A nanobody on the surface of FabG, edit by edit

The patch of target this binder covers has two characters. One stretch of helix is lined with acidic side chains; next to it lies a small greasy shelf of leucine, alanine and phenylalanine, with a few basic residues around the edges. The target is FabG, the 3-oxoacyl-[acyl-carrier-protein] reductase of bacterial fatty acid synthesis, and the binder is a nanobody, a single antibody domain. Nothing here was measured at the bench: the structures are computed, and every effect on binding is a model's prediction.

Target, FabG: MKPVPTANLQDQVAIVTGSTQGLGTDIARQLLQAGARVMLVGRNREAGATLAAELGEHCRFVACNVERDEDIDDCIEATLAAFGRLDILVNNACVYDDQGLLSDRAQWLHTLNVNLISAAIFVQKAAPRMSEGGTVINIGSTGGKFGAAGRALYPASKAGLLQLTRNLAVTLAPAAIRVISVSPAWTWSPSVANLSGGDLAVADRVGAAFHPLGRVGRGEEIGQVVAFLCSQGASWITGVDIPVDGGFSILGPDQGLSPRVWFERLRDPV

Starting nanobody: EVQLVESGGGVVQPGGSLRLSCVASRILKKPHSMAWYRQTPGNQRDWLATITRKDDIYYADSVKGRFTVSRDNAKNTVYLQMNSLRPEDTALYYCRDLREPYWGQGTLVTVSS

Folding the sequences together gives this model.
């Protein structure tokens, strides 16, 4: 006998953008496991078709460049054509290119377009089709909450997404659509794997310094929270950001250690 | 604005057949994906079948094998052929342009002995 999932999304229909790899795939898997039907969305046609076949009959794929309004329209039409309804939108597509202060205007416009504007436009086009109400999940980041040298585009786009979440939650409440952001910290993913040489034990050891729970997150942990937030159990949650970050965002610059500890460590030169 | 008009509903005995039509009020420049839904009182609209703009066809499990969707682009008409009708098929039937959020008036199908 299989365990019953924590969330029940039976017969709900979801679009997950940026879902042909990484966190978006993890979210799609957890939504499917909760009983939803899922449209995978991404630019890589071959990867998307392969993944949809792997994930089974309740999963399909549509190629979509979220910068293009016609592609967004086609995605929503294809979802309704295949599954008959739309209940959940997860805005996860993003780009990470960021040269900080050295970024030119074209780089700025591209990043804001993908990470922020496309989320707004997707909601604009999807909301009238969520005829039974629904849930919008915007995937934020701890990277949008803190200062870091050498970055500008990605943090600005993710910070903007948090305010967009609040405004859309108010706007869409009369339509029974809840809008919530979910903000991961460091999560096992292609980018973290690249930084750690593909070694999860290395990622967890490095992550332990910055996450009170002692490791990096896993995509399934993010996906489980997304599935819960889309369920009836979350019916009174809207317009907020939910950190799923192992305690990352509650630490200050002293990493939760007292001044005495820091003076003991650093007072004397090495 | 293009409006869709459903027709062909009526009263039929169990095991019988009906063909529903959905006609656009004016000629569309490009084919759209079109779908059929039905609704019983007090319930949500149920999706039944889709014919996409590329003529791919999808059916809900509840009607697969009994219902057939088709389209005549020259007439701007979408059809739903319903065979082996059962009392639980009694409902108000709607067609829908999947690019639009609007619903029409529907056509009533009653399956009773």
């Amino acid at each position: 006998m299989k365990p019953v999932p924590t969330a029940n999304l039976q017969d709900q229909v979801a679009i997950v953008t940026g879902s042909t790899q990484g966190l978006g795939t993890d979210i799609a898997r957890q939504l499917l496991q909760a009983g939803a039907r899922v449209m995978l969305v991404g630019r890589n046609r071959e990867a998307g078709a392969t993944l949809a076949a792997e994930l089974g009959e309740h999963c399909r794929f549509v190629a979509c460049n979220v910068e293009r309004d016609e592609d967004i329209d086609d995605c929503i039409e294809a979802t309704l054509a295949a599954f008959g309804r739309l209940d959940i939108l997860v805005n996860n597509a993003c780009v990470y290119d960021d040269q900080g202060l050295l970024s030119d205007r074209a780089q700025w416009l591209h990043t804001l377009n993908v990470n922020l504007i496309s989320a707004a436009i997707f909601v604009q086009k999807a909301a009238p089709r969520m005829s039974e109400g629904g849930t919008v999940i915007n995937i934020g980041s701890t990277g949008g909450k803190f200062g870091a040298a050498g970055r500008a585009l990605y943090p600005a786009s993710k910070a903007g997404l948090l305010q967009l979440t609040r405004n859309l939650a108010v706007t869409l409440a009369p339509a029974a659509i809840r809008v919530i952001s979910v903000s991961p910290a460091w999560t096992w993913s292609p980018s973290v794997a690249n930084l750690s040489g593909g070694d999860l034990a290395v990622a967890d050891r490095v992550g332990a310094a910055f996450h009170p729970l002692g490791r990096v997150g896993r995509g399934e942990e993010i996906g489980q929270v997304v599935a819960f937030l889309c369920s009836q159990g979350a019916s009174w949650i809207t317009g907020v950001d939910i950190p799923v970050d192992g305690g990352f965002s509650i630490l200050g610059p002293d990493q939760g250690l007292s001044p005495r500890v820091w003076f003991e460590r650093l007072r004397d030169p090495v | 604005e293009v409006q869709l008009v459903e027709s062909g509903g009526g009263v039929v005995q169990p095991g019988g057949s009906l063909r529903l039509s959905c006609v656009a009020s004016r000629i569309l420049k490009k084919p759209h994906s079109m779908a059929w839904y039905r609704q019983t009182p007090g319930n949500q609209r149920d999706w039944l079948a889709t014919i996409t703009r590329k003529d791919d066809i999808y059916y809900a499990d509840s009607v697969k094998g009994r219902f057939t969707v088709s389209r005549d682009n020259a007439k701007n008409t979408v059809y739903l052929q319903m065979n082996s009708l059962r009392p639980e098929d009694t409902a108000l039937y709607y067609c829908r342009d999947l690019r639009e959020p609007y619903w029409g008036q529907g056509t009533l199908v009653t399956v009773s002995s």

Residues are numbered sequentially along each chain shown, not by an antibody scheme. On the target, the acidic stretch is E70, D73, D74 and E77, the greasy shelf runs from L80 to F83, and R37, R60 and R129 supply positive charge. In the starting nanobody, S33, R53 and R99 face the acids, while T50, Y58 and L98 meet the shelf. Framework residues Y37, Q44 and W47 reach G84, E132 and F83. Each variant below was built on the working design, meaning the best one at that point.

1. The first variant was S33V/R53K/L98N, touching all three CDRs. S33 hydrogen-bonded to the target's E77, R53 formed salt bridges with D74 and E77, and L98 sat against L80 and A81 while its backbone hydrogen-bonded to R129. The predicted outcome of S33V/R53K/L98N was a large loss of binding to the target, so the working design stayed as it was. The model settled on no reliable pose. Valine cannot hydrogen-bond through its side chain and asparagine is a polar stand-in for leucine, so either may have hurt, but the trial cannot separate them.

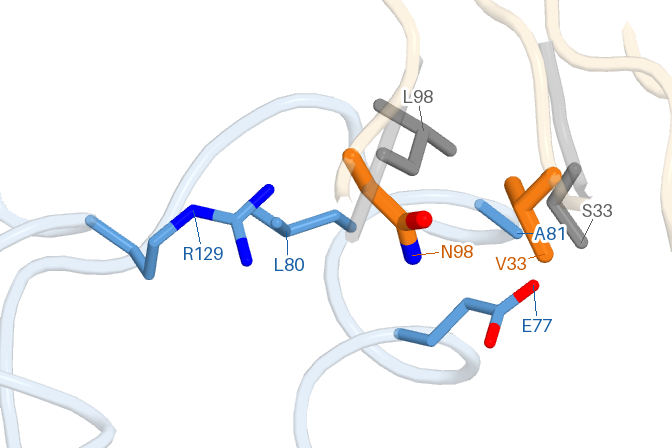
L98N and S33V, with the old side chains in gray, the new ones in orange and target residues E77, L80, A81 and R129 in blue, the variant laid onto the earlier design's pose. Each close-up shows one of several predicted models, with close polar atoms joined by dashes; only those that persist from model to model count as bonds in the text.

2. Next came Y58F, a single substitution in CDR2 that removes one hydroxyl group. Y58 lay against the target's R60, A81 and A82. Binding to the target was what the model examined for the Y58F variant, and the predicted result was a large loss relative to the working design, which was kept. No dependable pose came back. Y58 had no hydrogen bond to the target to lose, so the contacts do not explain the size of the drop.

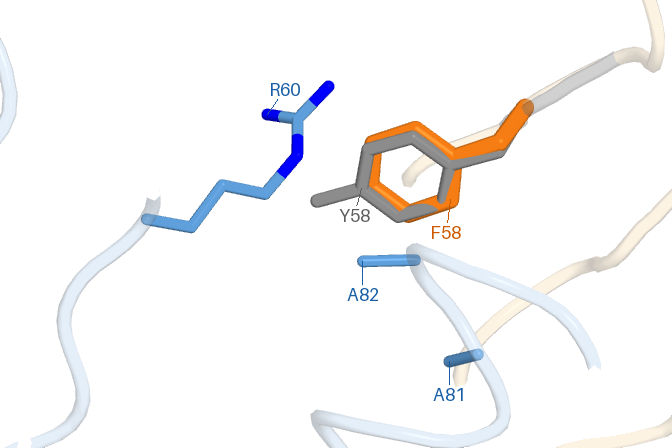
Y58F beside target residues R60, A81 and A82, the variant laid onto the earlier design's pose.

3. T52W/L98W put two large aromatic rings into the binder, one in CDR2 and one in CDR3. T52 made only slight contact with A81; L98 was the residue resting on L80 and A81, with its backbone bonded to R129. Mutation: T52W/L98W; predicted binding call: greatly weakened relative to the working design, which was not replaced. The placement could not be trusted. Tryptophan is greasy but much bulkier than either old residue, so crowding is a plausible cause, at one position or both.

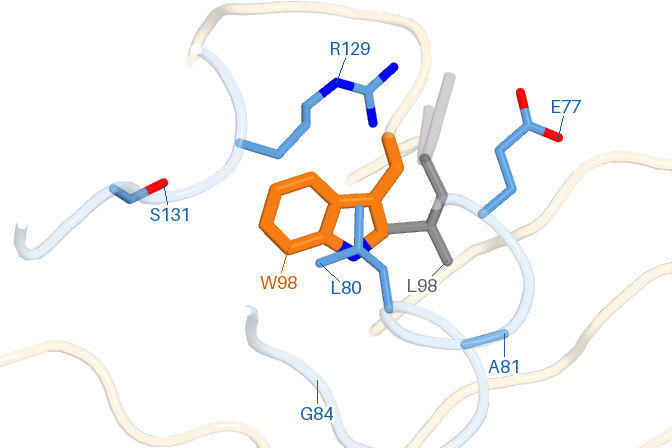
L98W with target residues E77, L80, A81, G84, R129 and S131.

4. L98Q changed position 98 alone, replacing leucine with a polar side chain of similar length. The contacts at stake were again L80, A81 and the backbone hydrogen bond to R129. The L98Q variant was a drop, predicted to bind the target far worse, and leucine stayed. The model offered no firm pose. With nothing else altered, the loss belongs to this substitution, and the likely reason is that a polar amide suits the greasy shelf poorly.

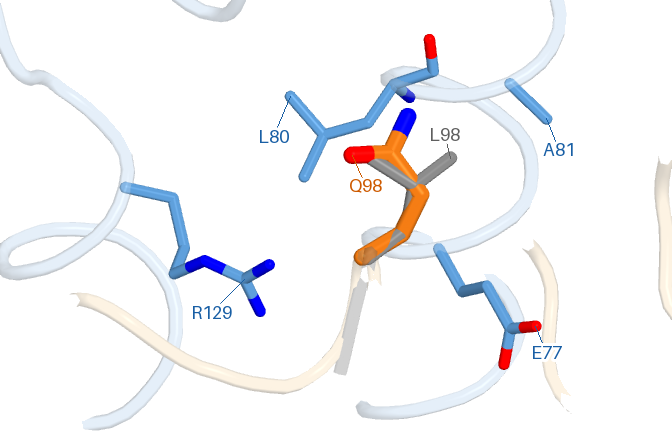
L98Q with target residues E77, L80, A81 and R129, the variant laid onto the earlier design's pose.

5. R53K/R99F kept the positive charge at position 53 and removed it at position 99. R53 bridged D74 and E77; R99 lay against E77, its backbone hydrogen-bonded to R129. The predicted outcome of R53K/R99F was a large loss of binding to the target, and the working design was unchanged. No pose was convincing enough to read. Phenylalanine brings no charge to an acidic neighborhood, which may be the problem, though the two substitutions were not tested apart.

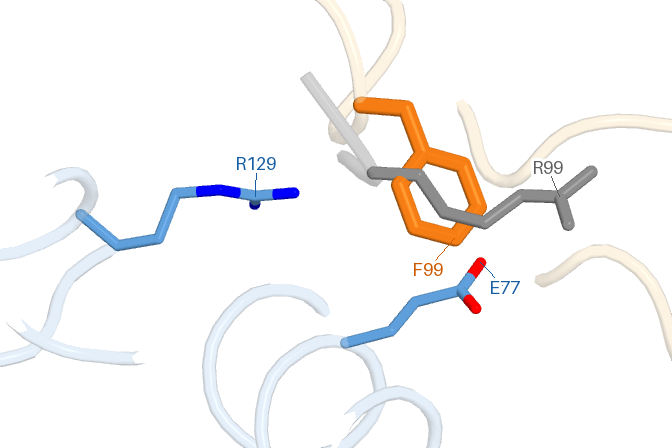
R99F with target residues E77 and R129.

6. P101D swapped a CDR3 proline for an acidic residue. P101 rested on the target's P128, with the basic R129 nearby. Binding to the target was what the model examined for the P101D variant, and the predicted result was a large gain over the working design, so D101 was carried forward. The new side chain formed a salt bridge with R129 and lay against it. Opposite charges meeting there is the likely reason, and no other substitution shares the credit.

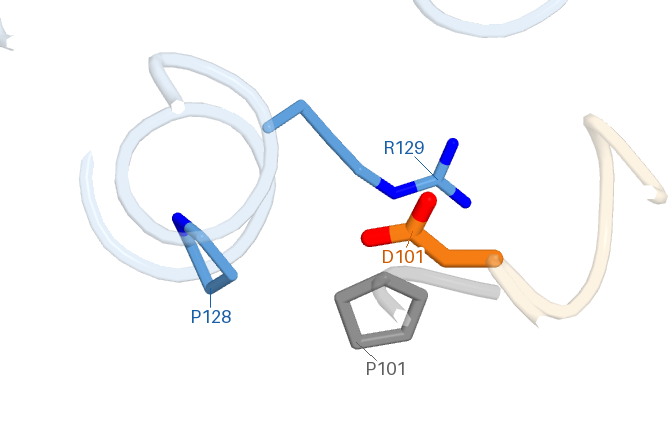
P101D with target residues P128 and R129.

7. S33D/Y58F paired an acidic residue in CDR1 with the CDR2 hydroxyl removal. S33 hydrogen-bonded to E77 through both backbone and side chain contacts, and Y58 covered R60, A81 and A82. Mutation: S33D/Y58F; predicted binding call: greatly weakened relative to the working design, which stood. There was no pose to rely on. Aspartate next to E77 sets two negative charges close together, a probable handicap, but Y58F came with it and the blame cannot be divided.

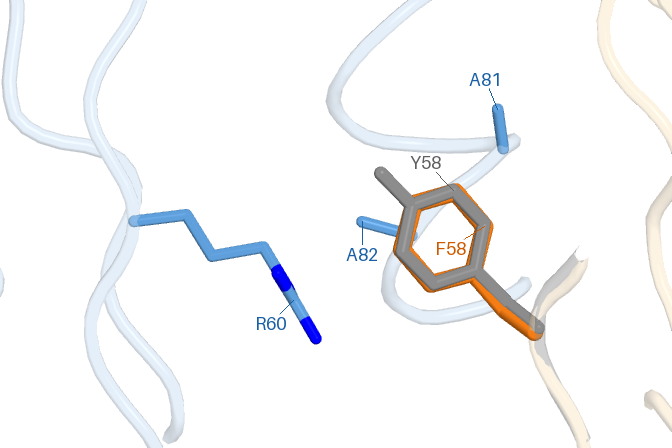
Y58F beside target residues R60, A81 and A82, the variant laid onto the earlier design's pose.

8. R99N/D101N neutralized two charged CDR3 residues at once. In the working design R99 now formed salt bridges with D74 and E77 and also touched D73, while D101 held its salt bridge to R129. The R99N/D101N variant was a drop, predicted to bind the target far worse, and both charged residues were retained. The modelled pose was too uncertain to interpret. Asparagine is polar but uncharged, so the likely cost is the loss of salt bridges, with neither position singled out.

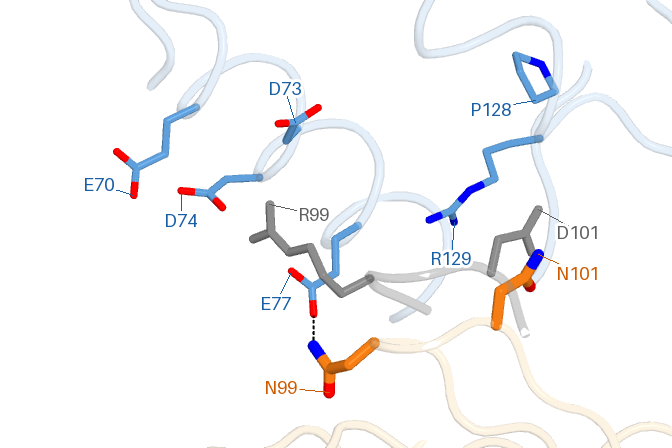
R99N and D101N with target residues E70, D73, D74, E77, P128 and R129.

9. D56E/I57L/E100D made three conservative swaps. D56 and I57, in CDR2, had no steady contact with the target, and E100, in CDR3, only grazed R129. The predicted outcome of D56E/I57L/E100D was a gain in binding to the target, and all three were carried forward. The contacts do not show why: the new residues touched the target no more than the old ones, and Q44 even lost a hydrogen bond to E132. The three cannot be ranked against each other.

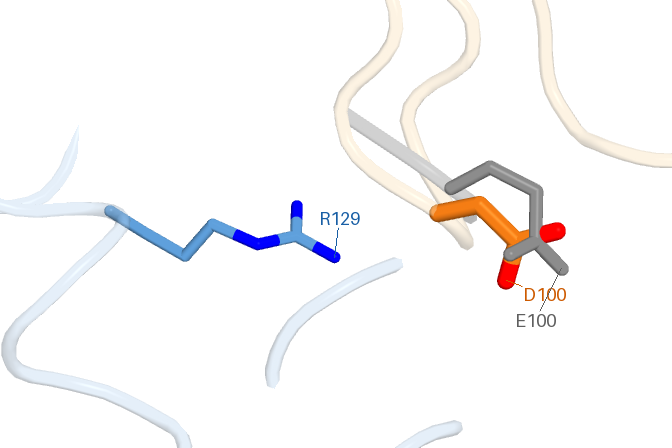
E100D with target residue R129.

10. K30N/T50K/Y58F spread across CDR1 and CDR2. K30 had no steady contact; T50 hydrogen-bonded to the backbone of A81 and sat against it; Y58 covered R60, A81 and A82. Binding to the target was what the model examined for the K30N/T50K/Y58F variant, and the predicted result was a large loss relative to the working design, which remained in place. No solid pose emerged. A long, charged lysine in place of a small threonine beside A81 is one likely culprit among three.

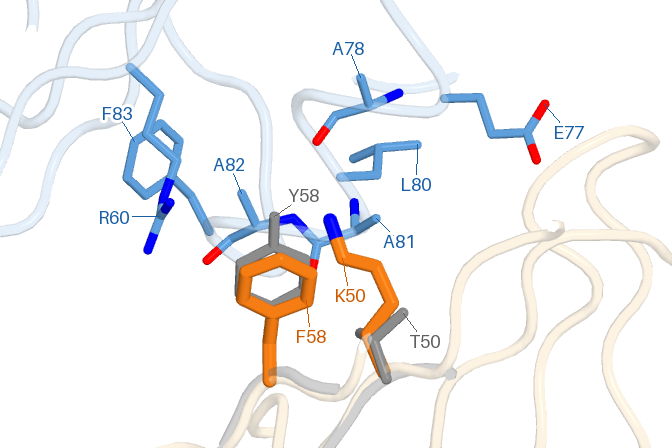
T50K and Y58F with target residues R60, E77, A78, L80, A81, A82 and F83, the variant laid onto the earlier design's pose.

11. H32R/R53K altered one residue in CDR1 and one in CDR2. H32 brushed E77, and R53 bridged D74 and E77. Mutation: H32R/R53K; predicted binding call: improved relative to the working design, so both were carried forward. K53 kept a salt bridge with D74 only, R32 found no steady contact, and the backbone hydrogen bond from S33 to E77 disappeared. On paper that is fewer contacts, so they do not account for the gain. It does show that lysine can serve at position 53.

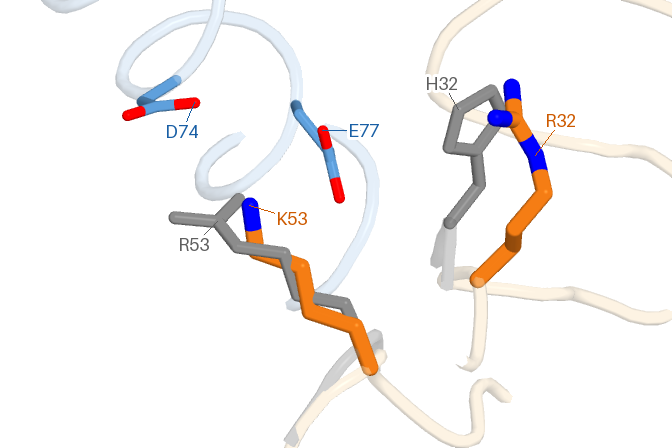
R53K and H32R with target residues D74 and E77.

12. K53Q/L98T removed the charge at position 53 and shortened the side chain at position 98. K53 was bridging D74, and L98 still sat on L80 and A81. The K53Q/L98T variant was a drop, predicted to bind the target far worse, and neither substitution was kept. The model could not place it with confidence. Glutamine cannot form a salt bridge, and threonine is smaller and more polar than leucine; either may have contributed.

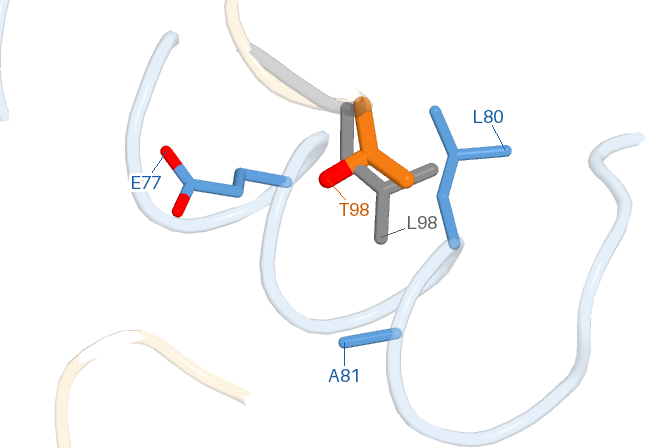
L98T with target residues E77, L80 and A81, the variant laid onto the earlier design's pose.

13. S33K tested position 33 alone, setting a long basic side chain where S33 hydrogen-bonded to E77 and lay against it. The predicted outcome of S33K was a large loss of binding to the target, and serine stayed. Again the pose was not dependable. Opposite charges might have been expected to help here, so size is the likelier obstacle: serine is small, and lysine is much longer.

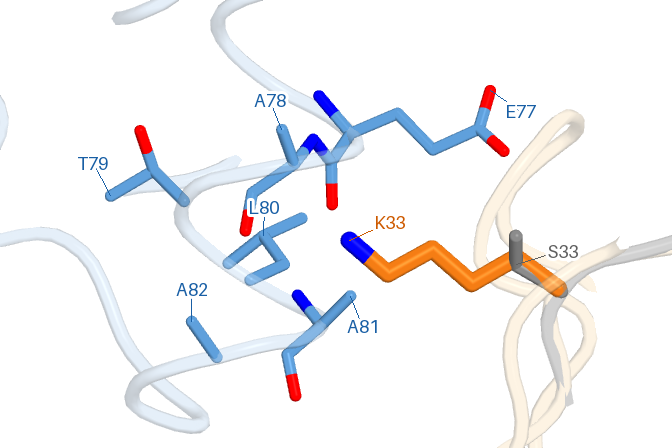
S33K with target residues E77, A78, T79, L80, A81 and A82, the variant laid onto the earlier design's pose.

14. L98Y, another single substitution, exchanged leucine for a larger aromatic residue with a hydroxyl. L98 was still resting on L80 and A81, its backbone bonded to R129. Binding to the target was what the model examined for the L98Y variant, and the predicted result was a large loss relative to the working design, which kept L98. Y98 held those contacts and added a hydrogen bond to the backbone of L80, but R99 lost its salt bridge with D73. The bulkier ring may have disturbed its neighbor, though that seems a thin explanation for so large a drop.

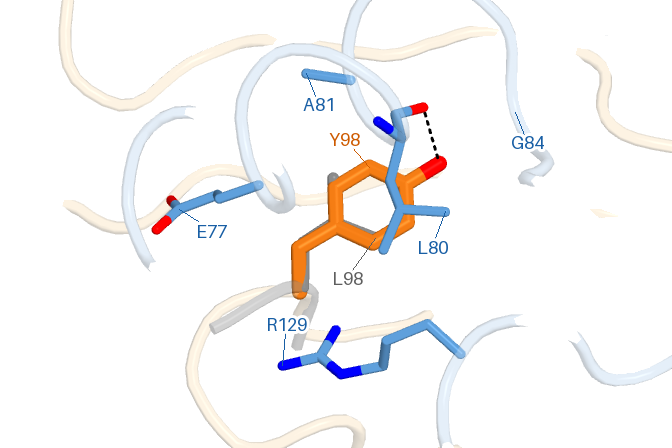
L98Y with target residues E77, L80, A81, G84 and R129.

15. S33R/Y58F/R96G combined three substitutions, one in each CDR. S33 bonded to E77, Y58 covered R60, A81 and A82, and R96 sat near R129, a pairing of like charges. Mutation: S33R/Y58F/R96G; predicted binding call: greatly weakened relative to the working design, which was left alone. The model produced no pose worth reading. Bulky arginine in place of small S33 is a likely contributor. Whether removing R96's charge helped or hurt cannot be told.

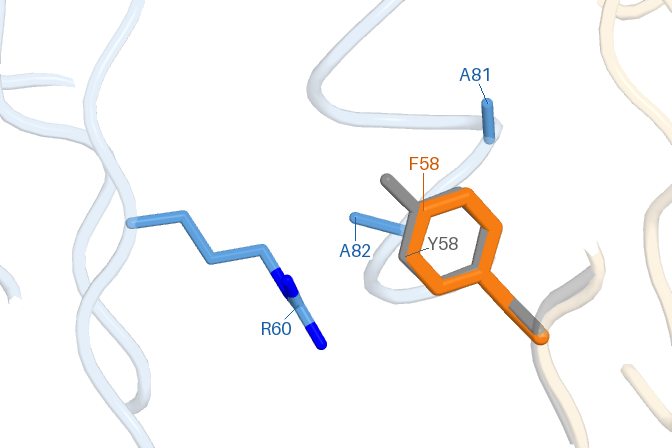
Y58F beside target residues R60, A81 and A82, the variant laid onto the earlier design's pose.

16. Y58F was then tried alone on the current working design, where Y58 still lay against R60, A81 and A82. The Y58F variant was no gain and no loss in predicted binding, and tyrosine was kept. F58 held the same three contacts, and the binder's D61 picked up a salt bridge with R37. The aromatic ring, common to both residues, probably does most of the work here. The same substitution cost the starting design dearly, so its effect seems to depend on the rest of the binder.

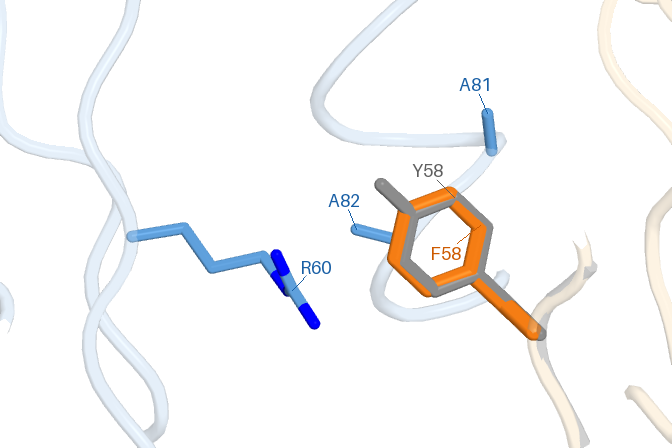
Y58F with target residues R60, A81 and A82.

17. L98D/R99S/D101Y rewrote three CDR3 positions. L98 sat on L80 and A81, R99 formed salt bridges with D73, D74 and E77, and D101 lay against R129. The predicted outcome of L98D/R99S/D101Y was a large loss of binding to the target, and the working design held. No credible pose was found. The variant put a charge on the greasy shelf and took one away from both the acids and R129, so several causes are likely and none is isolated.

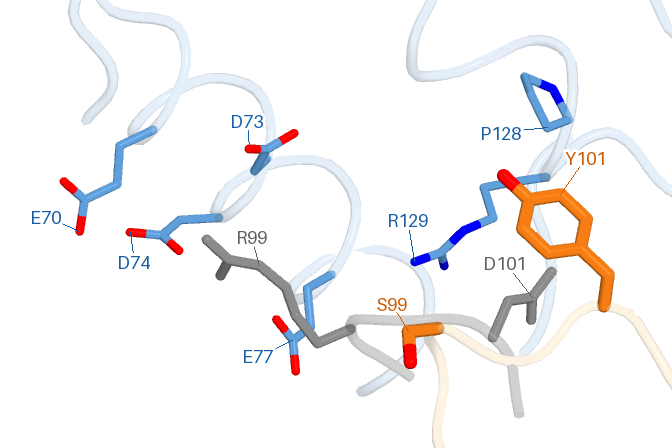
R99S and D101Y with target residues E70, D73, D74, E77, P128 and R129.

The best design overall is therefore the one that came out of the eleventh trial, carrying H32R, R53K, D56E, I57L, E100D and P101D. It is predicted to bind far better than the starting nanobody, with a confidently modelled interface.

Final nanobody: EVQLVESGGGVVQPGGSLRLSCVASRILKKPRSMAWYRQTPGNQRDWLATITKKDELYYADSVKGRFTVSRDNAKNTVYLQMNSLRPEDTALYYCRDLRDDYWGQGTLVTVSS

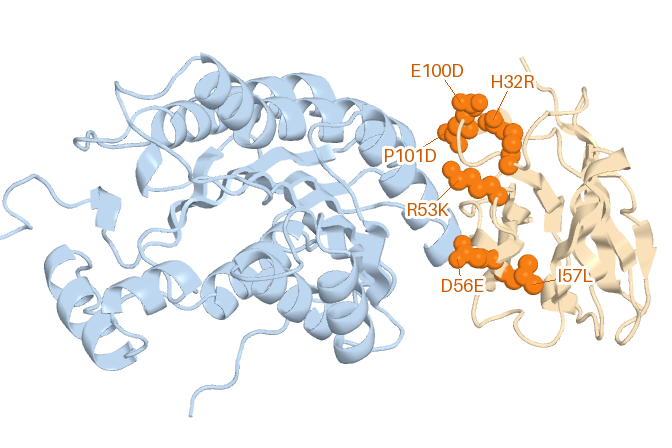
The whole final complex, with the target in pale blue, the binder in pale orange and the side chains that differ from the start as orange spheres.

What does this patch of FabG want from a binder? The predictions favor matching its two characters. Position 98 needs leucine: every replacement tried there, whether polar, acidic or bulky and aromatic, came with a large predicted loss, and glutamine and tyrosine failed on their own. Position 33 favors small serine beside E77; lysine alone was costly, and valine, aspartate and arginine lost in company.

Facing the acids, position 53 accepts arginine or lysine, and position 99 appears to want arginine, although its replacements were never tested alone. Position 101 favors aspartate opposite R129, the clearest single gain of the run; asparagine and tyrosine there lost only alongside other changes. Position 58 wants an aromatic ring, with tyrosine the safer choice. T50 is best left alone, on weaker evidence, and the framework contacts from Y37, Q44 and W47 were never tested.

The things to avoid are polar or oversized side chains at 98, bulk at 33, and giving up charges that face opposite charges. The gains from D56E/I57L/E100D and H32R/R53K are a reminder that visible contacts do not explain everything, even in a model.